Designing a minibinder for a PDZ domain-containing protein

A surface that mixes hydrophobic and charged groups sets a binder two tasks: to cover the greasy patches, and to compensate any polar group it strips of water. The PDZ domain-containing protein of Tenuibacillus multivorans presents such a surface, spread over helices, strands and loops. The binder here has 93 residues. No assay lies behind this account: every structure and outcome is computed.

Target sequence: MAFGTYQFMTNLKRVLEDGEDLRPTFWKSWLGFSHSSVRVEKGSKVRGIKEGTPAEKAGIDKGDVITGVNGKQVESFQDLERMITTSEVGEILTLTIDRNGTEGDVRCETVPYPVEYRKKVEW

Starting binder: GKIIITESSDGNEAELVFSDEDGELEIDVILIDSDTVQVNYYDADSGDFIETLFYSVPDNAKSAKDIALLIVKKFRSEGVDLDVEIIADDSDD

A model of the two together, with the target as the first chain:
Amino acid sequence: MAFGTYQFMTNLKRVLEDGEDLRPTFWKSWLGFSHSSVRVEKGSKVRGIKEGTPAEKAGIDKGDVITGVNGKQVESFQDLERMITTSEVGEILTLTIDRNGTEGDVRCETVPYPVEYRKKVEW
Amino acid sequence: GKIIITESSDGNEAELVFSDEDGELEIDVILIDSDTVQVNYYDADSGDFIETLFYSVPDNAKSAKDIALLIVKKFRSEGVDLDVEIIADDSDD
């Protein structure tokens, strides 16, 4: 049996998607990257970047660890997600990043969070 | 195929890495509140974020690992042969 990234993802989504799509609609802002605190001491590591977004334009890379937003320390996924999604659309956020042990600041302007509905799943 | 599940130290996040002889797929599972789990899907070759989907939290799930194991269970119930390895995240200092 051969696996491709697309085919496995499609099958996984099919296995999980047996209901109405109900995504949160109350988050305001987004930069276009996903992140995770798995294997991260402090901060949240960039996992992926969506094409055409402020994060891509700003040169944020997979593997960057976000340790601060506007001078406030980021401890975890929840800190970073809250700081970004509750900011005002069009607000310029200064992200402190650690890239391969080198710390620096990157400025990003937020865009609206994609409006989606949460999916109900029979687990 | 083989799936490696790594859970964060607080139990709110899990990384699933699925691999086969032909490639890899990465998935994040995040318990974002008591009702909602976020699942991020990634292209394993480029690392590009493909999309984020939000799902209801199943009854009795206490951690992101619990969700990851339910995903494995569903795949196995459809006949997918998966070897599973679970790794504890021990990088907090």

Each round is compared with the baseline, the best design so far. Residues belong to the binder unless identified as the target's.

Round 1 makes the edit Y41F in strand 4, where the tyrosine rests against target L12. The model expects binding to fall, and the baseline stands. The variant cannot be placed reliably, so its contacts are unknown. Since only a hydroxyl is removed, that group probably contributes something the ring cannot.

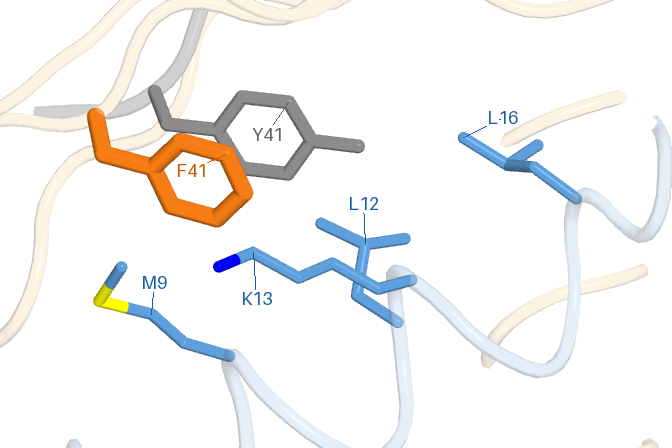
Y41F near target M9, L12, K13 and L16, with the old side chain gray, the new one orange and target residues blue. Dashes in these pictures mark polar contacts in a single prediction; the text follows the consensus of the predictions, so the two can differ.

Round 2 combines A14E/L25I/F49R. A14 in strand 2 grazes target V38, L25 in strand 3 grazes target T5, and F49 in strand 5 lies on target S34 and G48. Predicted affinity comes out far behind the baseline, and the edits are dropped. No dependable complex emerges. Placing charges where nonpolar groups met the target may be costly, but no single edit can be blamed.

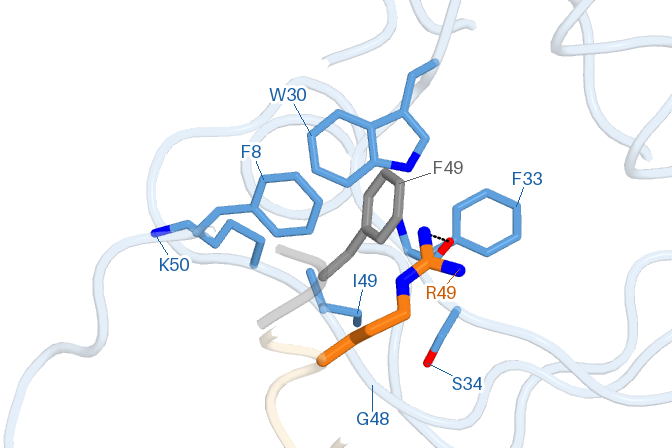
F49R near target W30, F33, S34 and G48 to K50.

Round 3 tries D20I/Y41I/S91Y. D20 in strand 2 brushes target F3, Y41 meets target L12, and the loop residue S91 touches target R39. The modelled strength of binding shrinks greatly, and the starting design is retained. The binding mode is again uncertain. Losing the tyrosine is a plausible cause, given round 1, though either other edit could add to it.

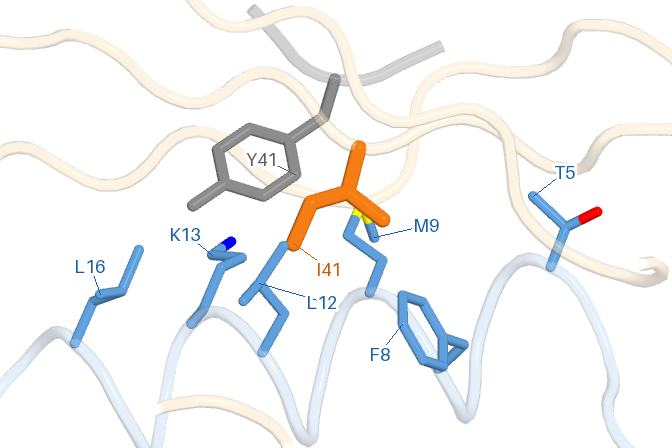
Y41I, laid onto the earlier design's pose, near target F8, M9, L12 and K13.

Round 4 tests E13S/A14L in strand 2. E13 hydrogen-bonds to target S36 and S37 and touches target F77, while A14 just reaches target V38. All told, the variant is predicted to bind more weakly, and it is set aside. Its placement is unresolved. Serine may be too short to keep the glutamate's hydrogen bonds, although the larger leucine could also interfere.

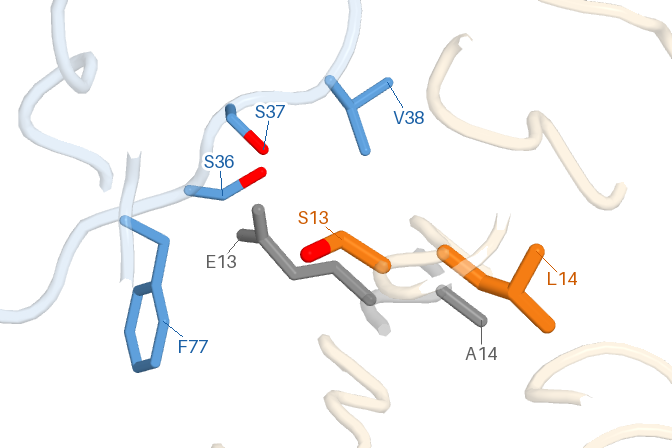
E13S/A14L near target S36, S37, V38 and F77.

Round 5 introduces Y55Q in strand 5, where the ring contacts target V121 and W123. Computed affinity is roughly conserved, and the baseline is unchanged. Glutamine reaches the same partners, while F18 gains target T5 and F54 gains target L22. An aromatic ring seems dispensable here in this background.

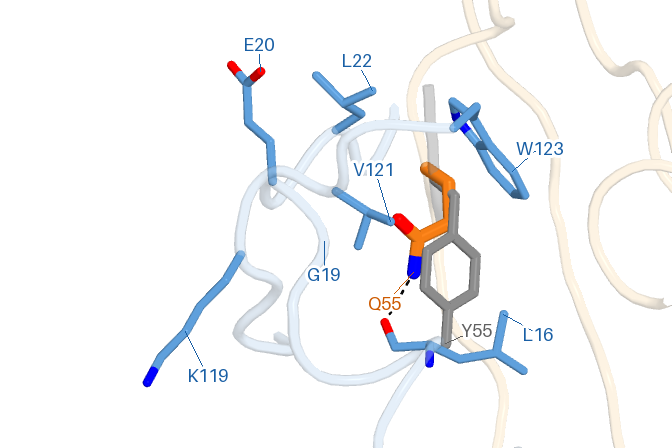
Y55Q near target L16, K119, V121 and W123.

Round 6 pairs F49W/Y55F, replacing the rings that cover target S34 and G48 and target V121 and W123, respectively. The pair shifts predicted binding strongly in the favorable direction and becomes the baseline. W49 keeps the old contacts, spreads onto target W30, F33, I49 and K50, and forms a hydrogen bond with K50 that involves backbone. F55 adds target L16, while Y42 loses its packing against target S34. The broad indole probably covers this patch more fully, and phenylalanine suits a nonpolar neighbor, but their contributions cannot be separated.

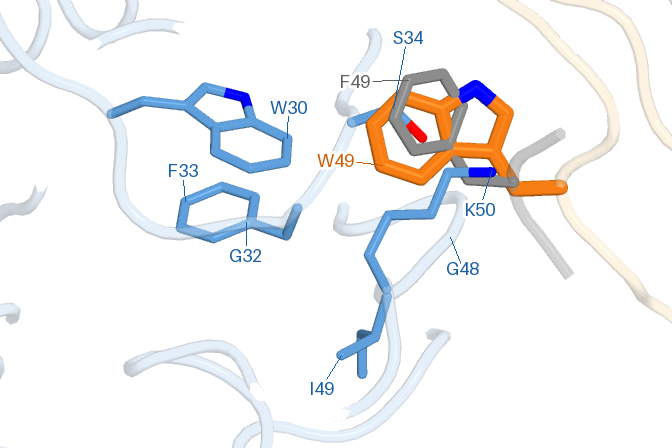
F49W near target W30, G32 to S34 and G48 to K50.

Round 7 brings T6I/I30N/G47D. T6 in strand 1 touches target V38 and R39 and hydrogen-bonds to the latter. I30 in strand 3 contacts target F77, and G47 in strand 5 skims target K62. The model expects binding to rise, and all three edits are carried forward. I6 keeps both neighbors without the hydrogen bond, N30 still meets target F77, and D47 makes a backbone-mediated hydrogen bond with target K62. Elsewhere N12 gains target Q78 and T36 gains target W27 and R118, while some contacts with target W30 and W123 lapse. An acid near a lysine may help, but the credit belongs to the set.

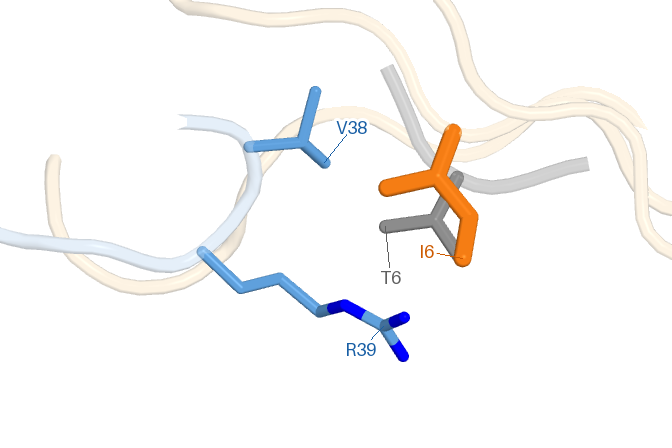
T6I near target V38 and R39.

Round 8 makes Q38L in strand 4, where glutamine lightly touches target F77, E81 and Y113. Predicted affinity comes out behind the baseline, so Q38 stays. Leucine settles against target F77 and E81, but N12, T36 and F54 lose touch with target Q78, R118 and E116, respectively. A nonpolar group may shield the carboxylate of target E81 without offering it a partner.

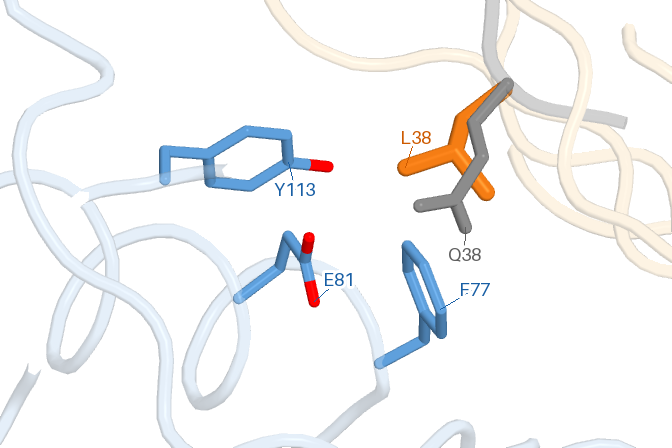
Q38L near target F77, E81 and Y113.

Round 9 reverses a charge with E78K in the binder's helix. The glutamate forms a salt bridge with target R14 and rests on target V15. The modelled strength of binding shrinks, and the edit is discarded. Lysine keeps the valine contact but loses the bridge, and K74 loses target V121. Replacing attraction to the arginine with repulsion is the likely cost.

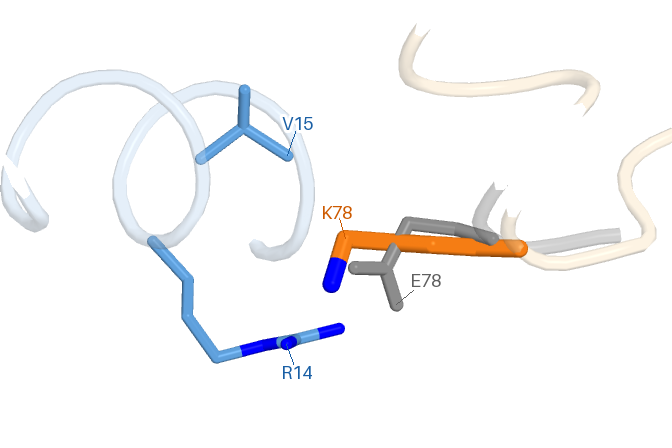
E78K near target R14 and V15.

Round 10 combines E21F/D48A/I71L. Neither E21, in a loop, nor D48, in strand 5, has a lasting target contact, while I71 in the helix lies against target W123. The variant is predicted to bind about as well as the baseline, and it is not adopted. F21 reaches target F3, A48 stays free, and L71 keeps the tryptophan contact. F54 and S56 gain hydrogen bonds to the target's tail, while E13 loses its bond to target S36. Gains and losses may simply cancel.

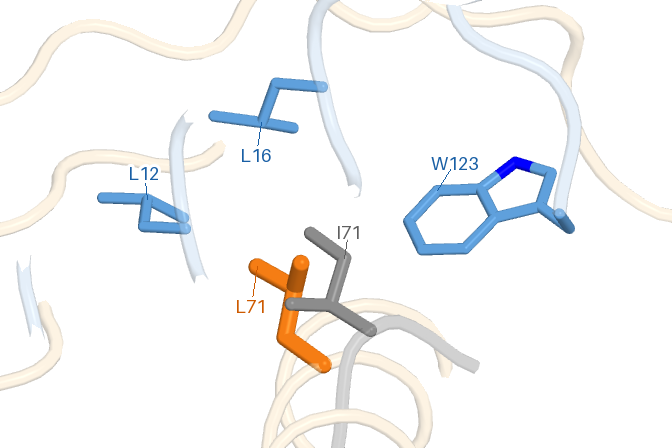
I71L near target L12, L16 and W123.

Round 11 introduces I32M in strand 3, where isoleucine contacts target W27, F77 and E81. Computed affinity is improved, and this variant becomes the baseline. Methionine has the same neighbors, and T36 gains a hydrogen bond to target R118. A flexible chain with a polarizable sulfur may fit the aromatic rings better than a branched one, although the contacts alone do not establish this.

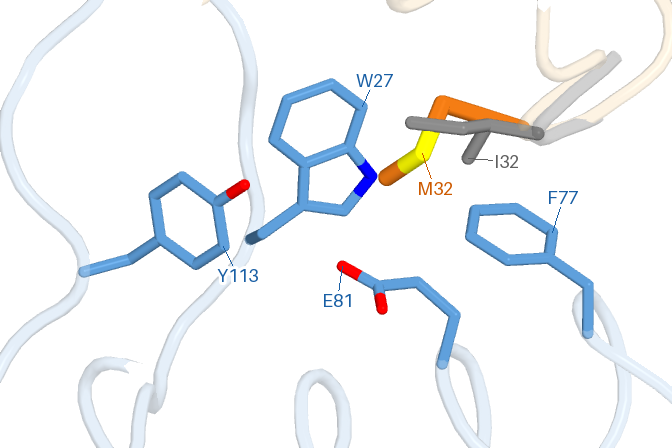
I32M near target W27, F77, E81 and Y113.

Round 12 tries T36L/Q38L/Y41F, all in strand 4. T36 touches target W27 and hydrogen-bonds to target R118, Q38 brushes target F77 and Y113, and Y41 now hydrogen-bonds to the backbone of target T10 as well as touching target L12. The edits shift predicted binding sharply for the worse and are rejected. L36 meets target L22, P24 and W27, L38 meets target W27, F77 and E81, and F41 meets target M9 and L12. The hydrogen bonds of both hydroxyls disappear, as does the bridge from E15 to target R47. Extra hydrophobic contact apparently fails to repay these losses, and Q38L and Y41F have each been unfavorable alone.

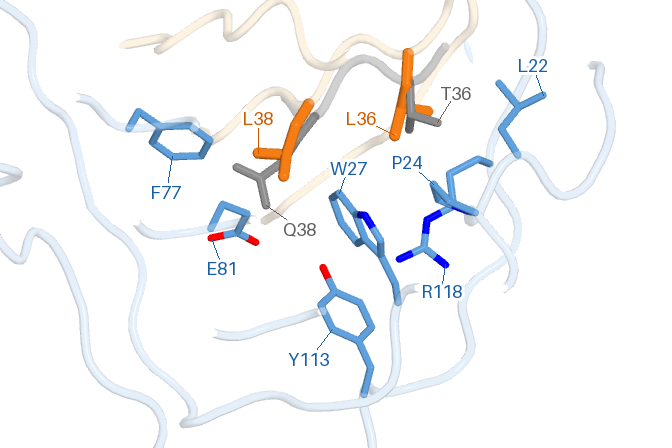
T36L/Q38L near target P24, W27, F77, E81 and R118.

Round 13 pairs Q38L/F75L. Q38 is at the edge of target F77 and Y113, while F75 in the binder's helix nests among target F8, M9, L12 and V15. The model expects binding to fall steeply, and the baseline holds. L38 again meets target F77 and E81. L75 keeps target F8 and L12 and adds N11, but loses M9 and V15. Poorer filling of this hydrophobic patch may compound the penalty already seen for Q38L.

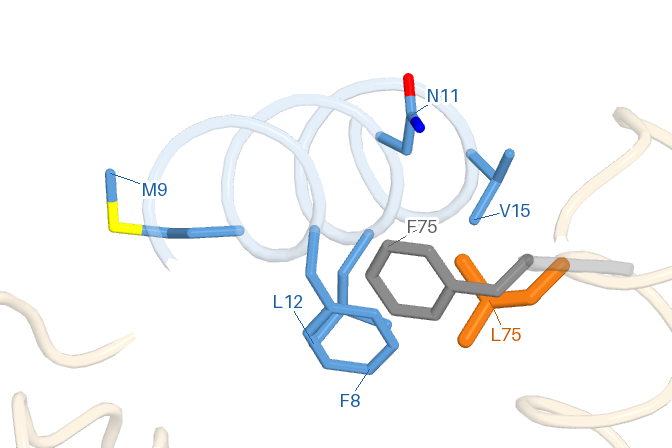
F75L near target F8, M9, N11, L12 and V15.

Round 14 tests N12A/A14L/F54M. The loop residue N12 hydrogen-bonds to target Q78, and A14 grazes target V38. F54 in strand 5 contacts target W27, E116 and R118 and pairs its backbone with target K119. Predicted affinity comes out far behind, and none of the edits is kept. A12 touches target Q78 without the hydrogen bond, and L14 gains nothing. M54 contacts target W27 and Y117, and its backbone pairing moves to target V121. T36 also releases target R118. Lost polar anchors and altered pairing with the tail could both contribute.

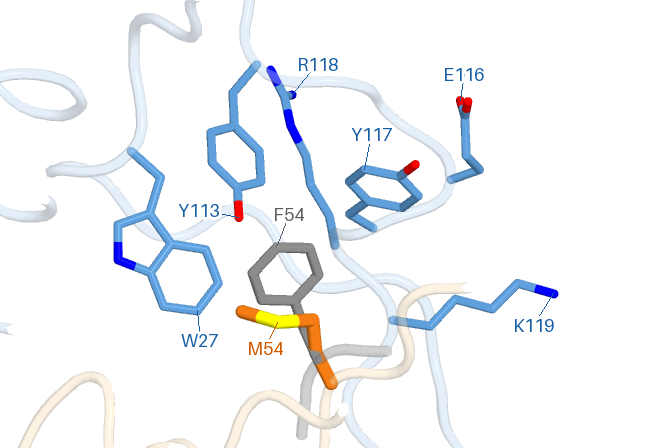
F54M near target W27, Y113 and E116 to K119.

Round 15 makes Y41H/F55I. Y41 engages target T10 and L12, and F55 lies against target L16, K119, V121 and W123. The modelled strength of binding shrinks greatly, so both residues stay as they were. H41 retains target L12 but loses the hydrogen bond, and I55 loses target K119. Histidine is probably too short to stand in for the phenol, consistent with the earlier replacements of Y41, though F55I may share the blame.

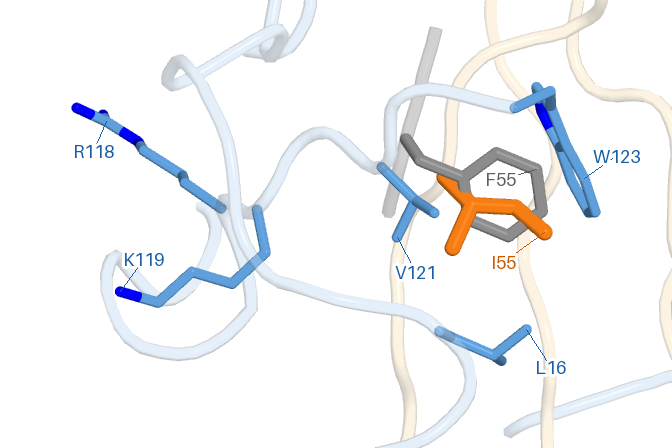
F55I near target L16, R118, K119, V121 and W123.

Round 16 combines E13K/D22E/I27R. E13 hydrogen-bonds to target S36 and S37, the loop residue D22 skims target G4 to Y6, and I27 in strand 3 touches target L12. The variant is predicted to bind far more weakly and is abandoned. The binder sits differently, and none of the new side chains keeps a stable target contact. Lysine cannot accept the glutamate's hydrogen bonds, and arginine is poorly matched to a leucine surface, so either could drive the displacement.

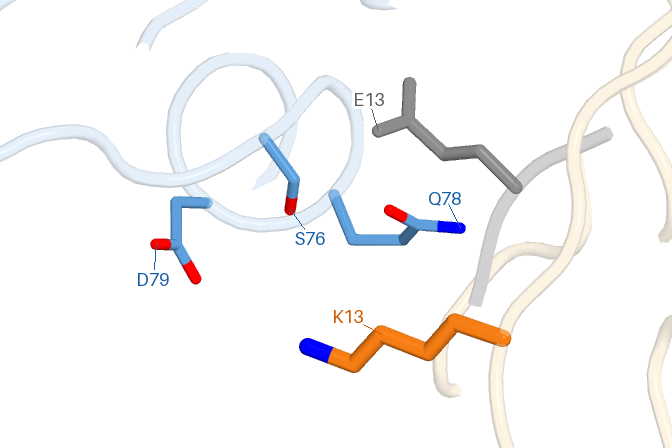
E13K, with the old binder laid onto the new pose, near target S76, Q78 and D79.

Round 17 introduces E51D/L53Q in strand 5. E51 forms a salt bridge with target K13, and L53 lies against target L12 and K13. Computed affinity is compromised, and the baseline remains. The binder moves, both positions disengage, and E15 loses its bridge to target R39. Aspartate may fall short of the lysine, while glutamine probably makes a poorer hydrophobic cover.

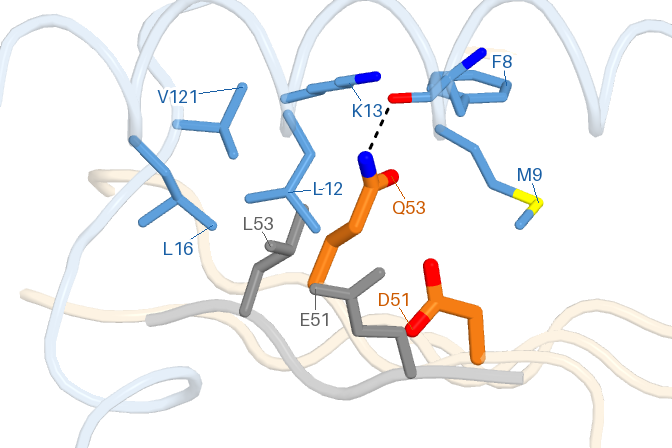
E51D/L53Q near target M9, L12, K13 and L16.

The best design is that of round 11, carrying T6I/I30N/I32M/G47D/F49W/Y55F. It is predicted to bind far more strongly than the start, with a confidently modelled interface.

Final binder: GKIIIIESSDGNEAELVFSDEDGELEIDVNLMDSDTVQVNYYDADSDDWIETLFFSVPDNAKSAKDIALLIVKKFRSEGVDLDVEIIADDSDD

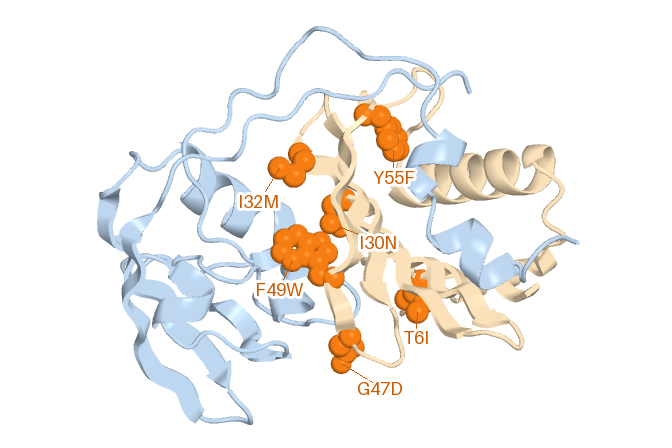
The final complex, with the target pale blue, the binder pale orange and side chains that differ from the start as orange spheres.

Against this target, the predictions favor hydrophobic cover held in place by specific polar bonds. Single edits give the clearest guidance: tyrosine at 41, whose hydroxyl can reach the backbone of target T10; methionine at 32 against target W27 and F77; glutamine over leucine at 38 near target E81; and glutamate over lysine at 78 facing target R14.

Combined edits suggest, less firmly, tryptophan at 49 over the target strands around S34 and G48, phenylalanine at 54 and 55 along the target's tail, and nonpolar I27, L53 and F75 around target L12. They also support keeping the hydrogen-bonding N12, E13 and T36, and the reach of E51 toward target K13. In the final model, E15, E26 and D28 add salt bridges to target R47, and L70, I71 and K74 flank target W123. The changes that the predictions disfavor are trading hydrogen bonds for hydrophobic bulk, putting charges on nonpolar patches, and shortening or reversing the acids that anchor the interface.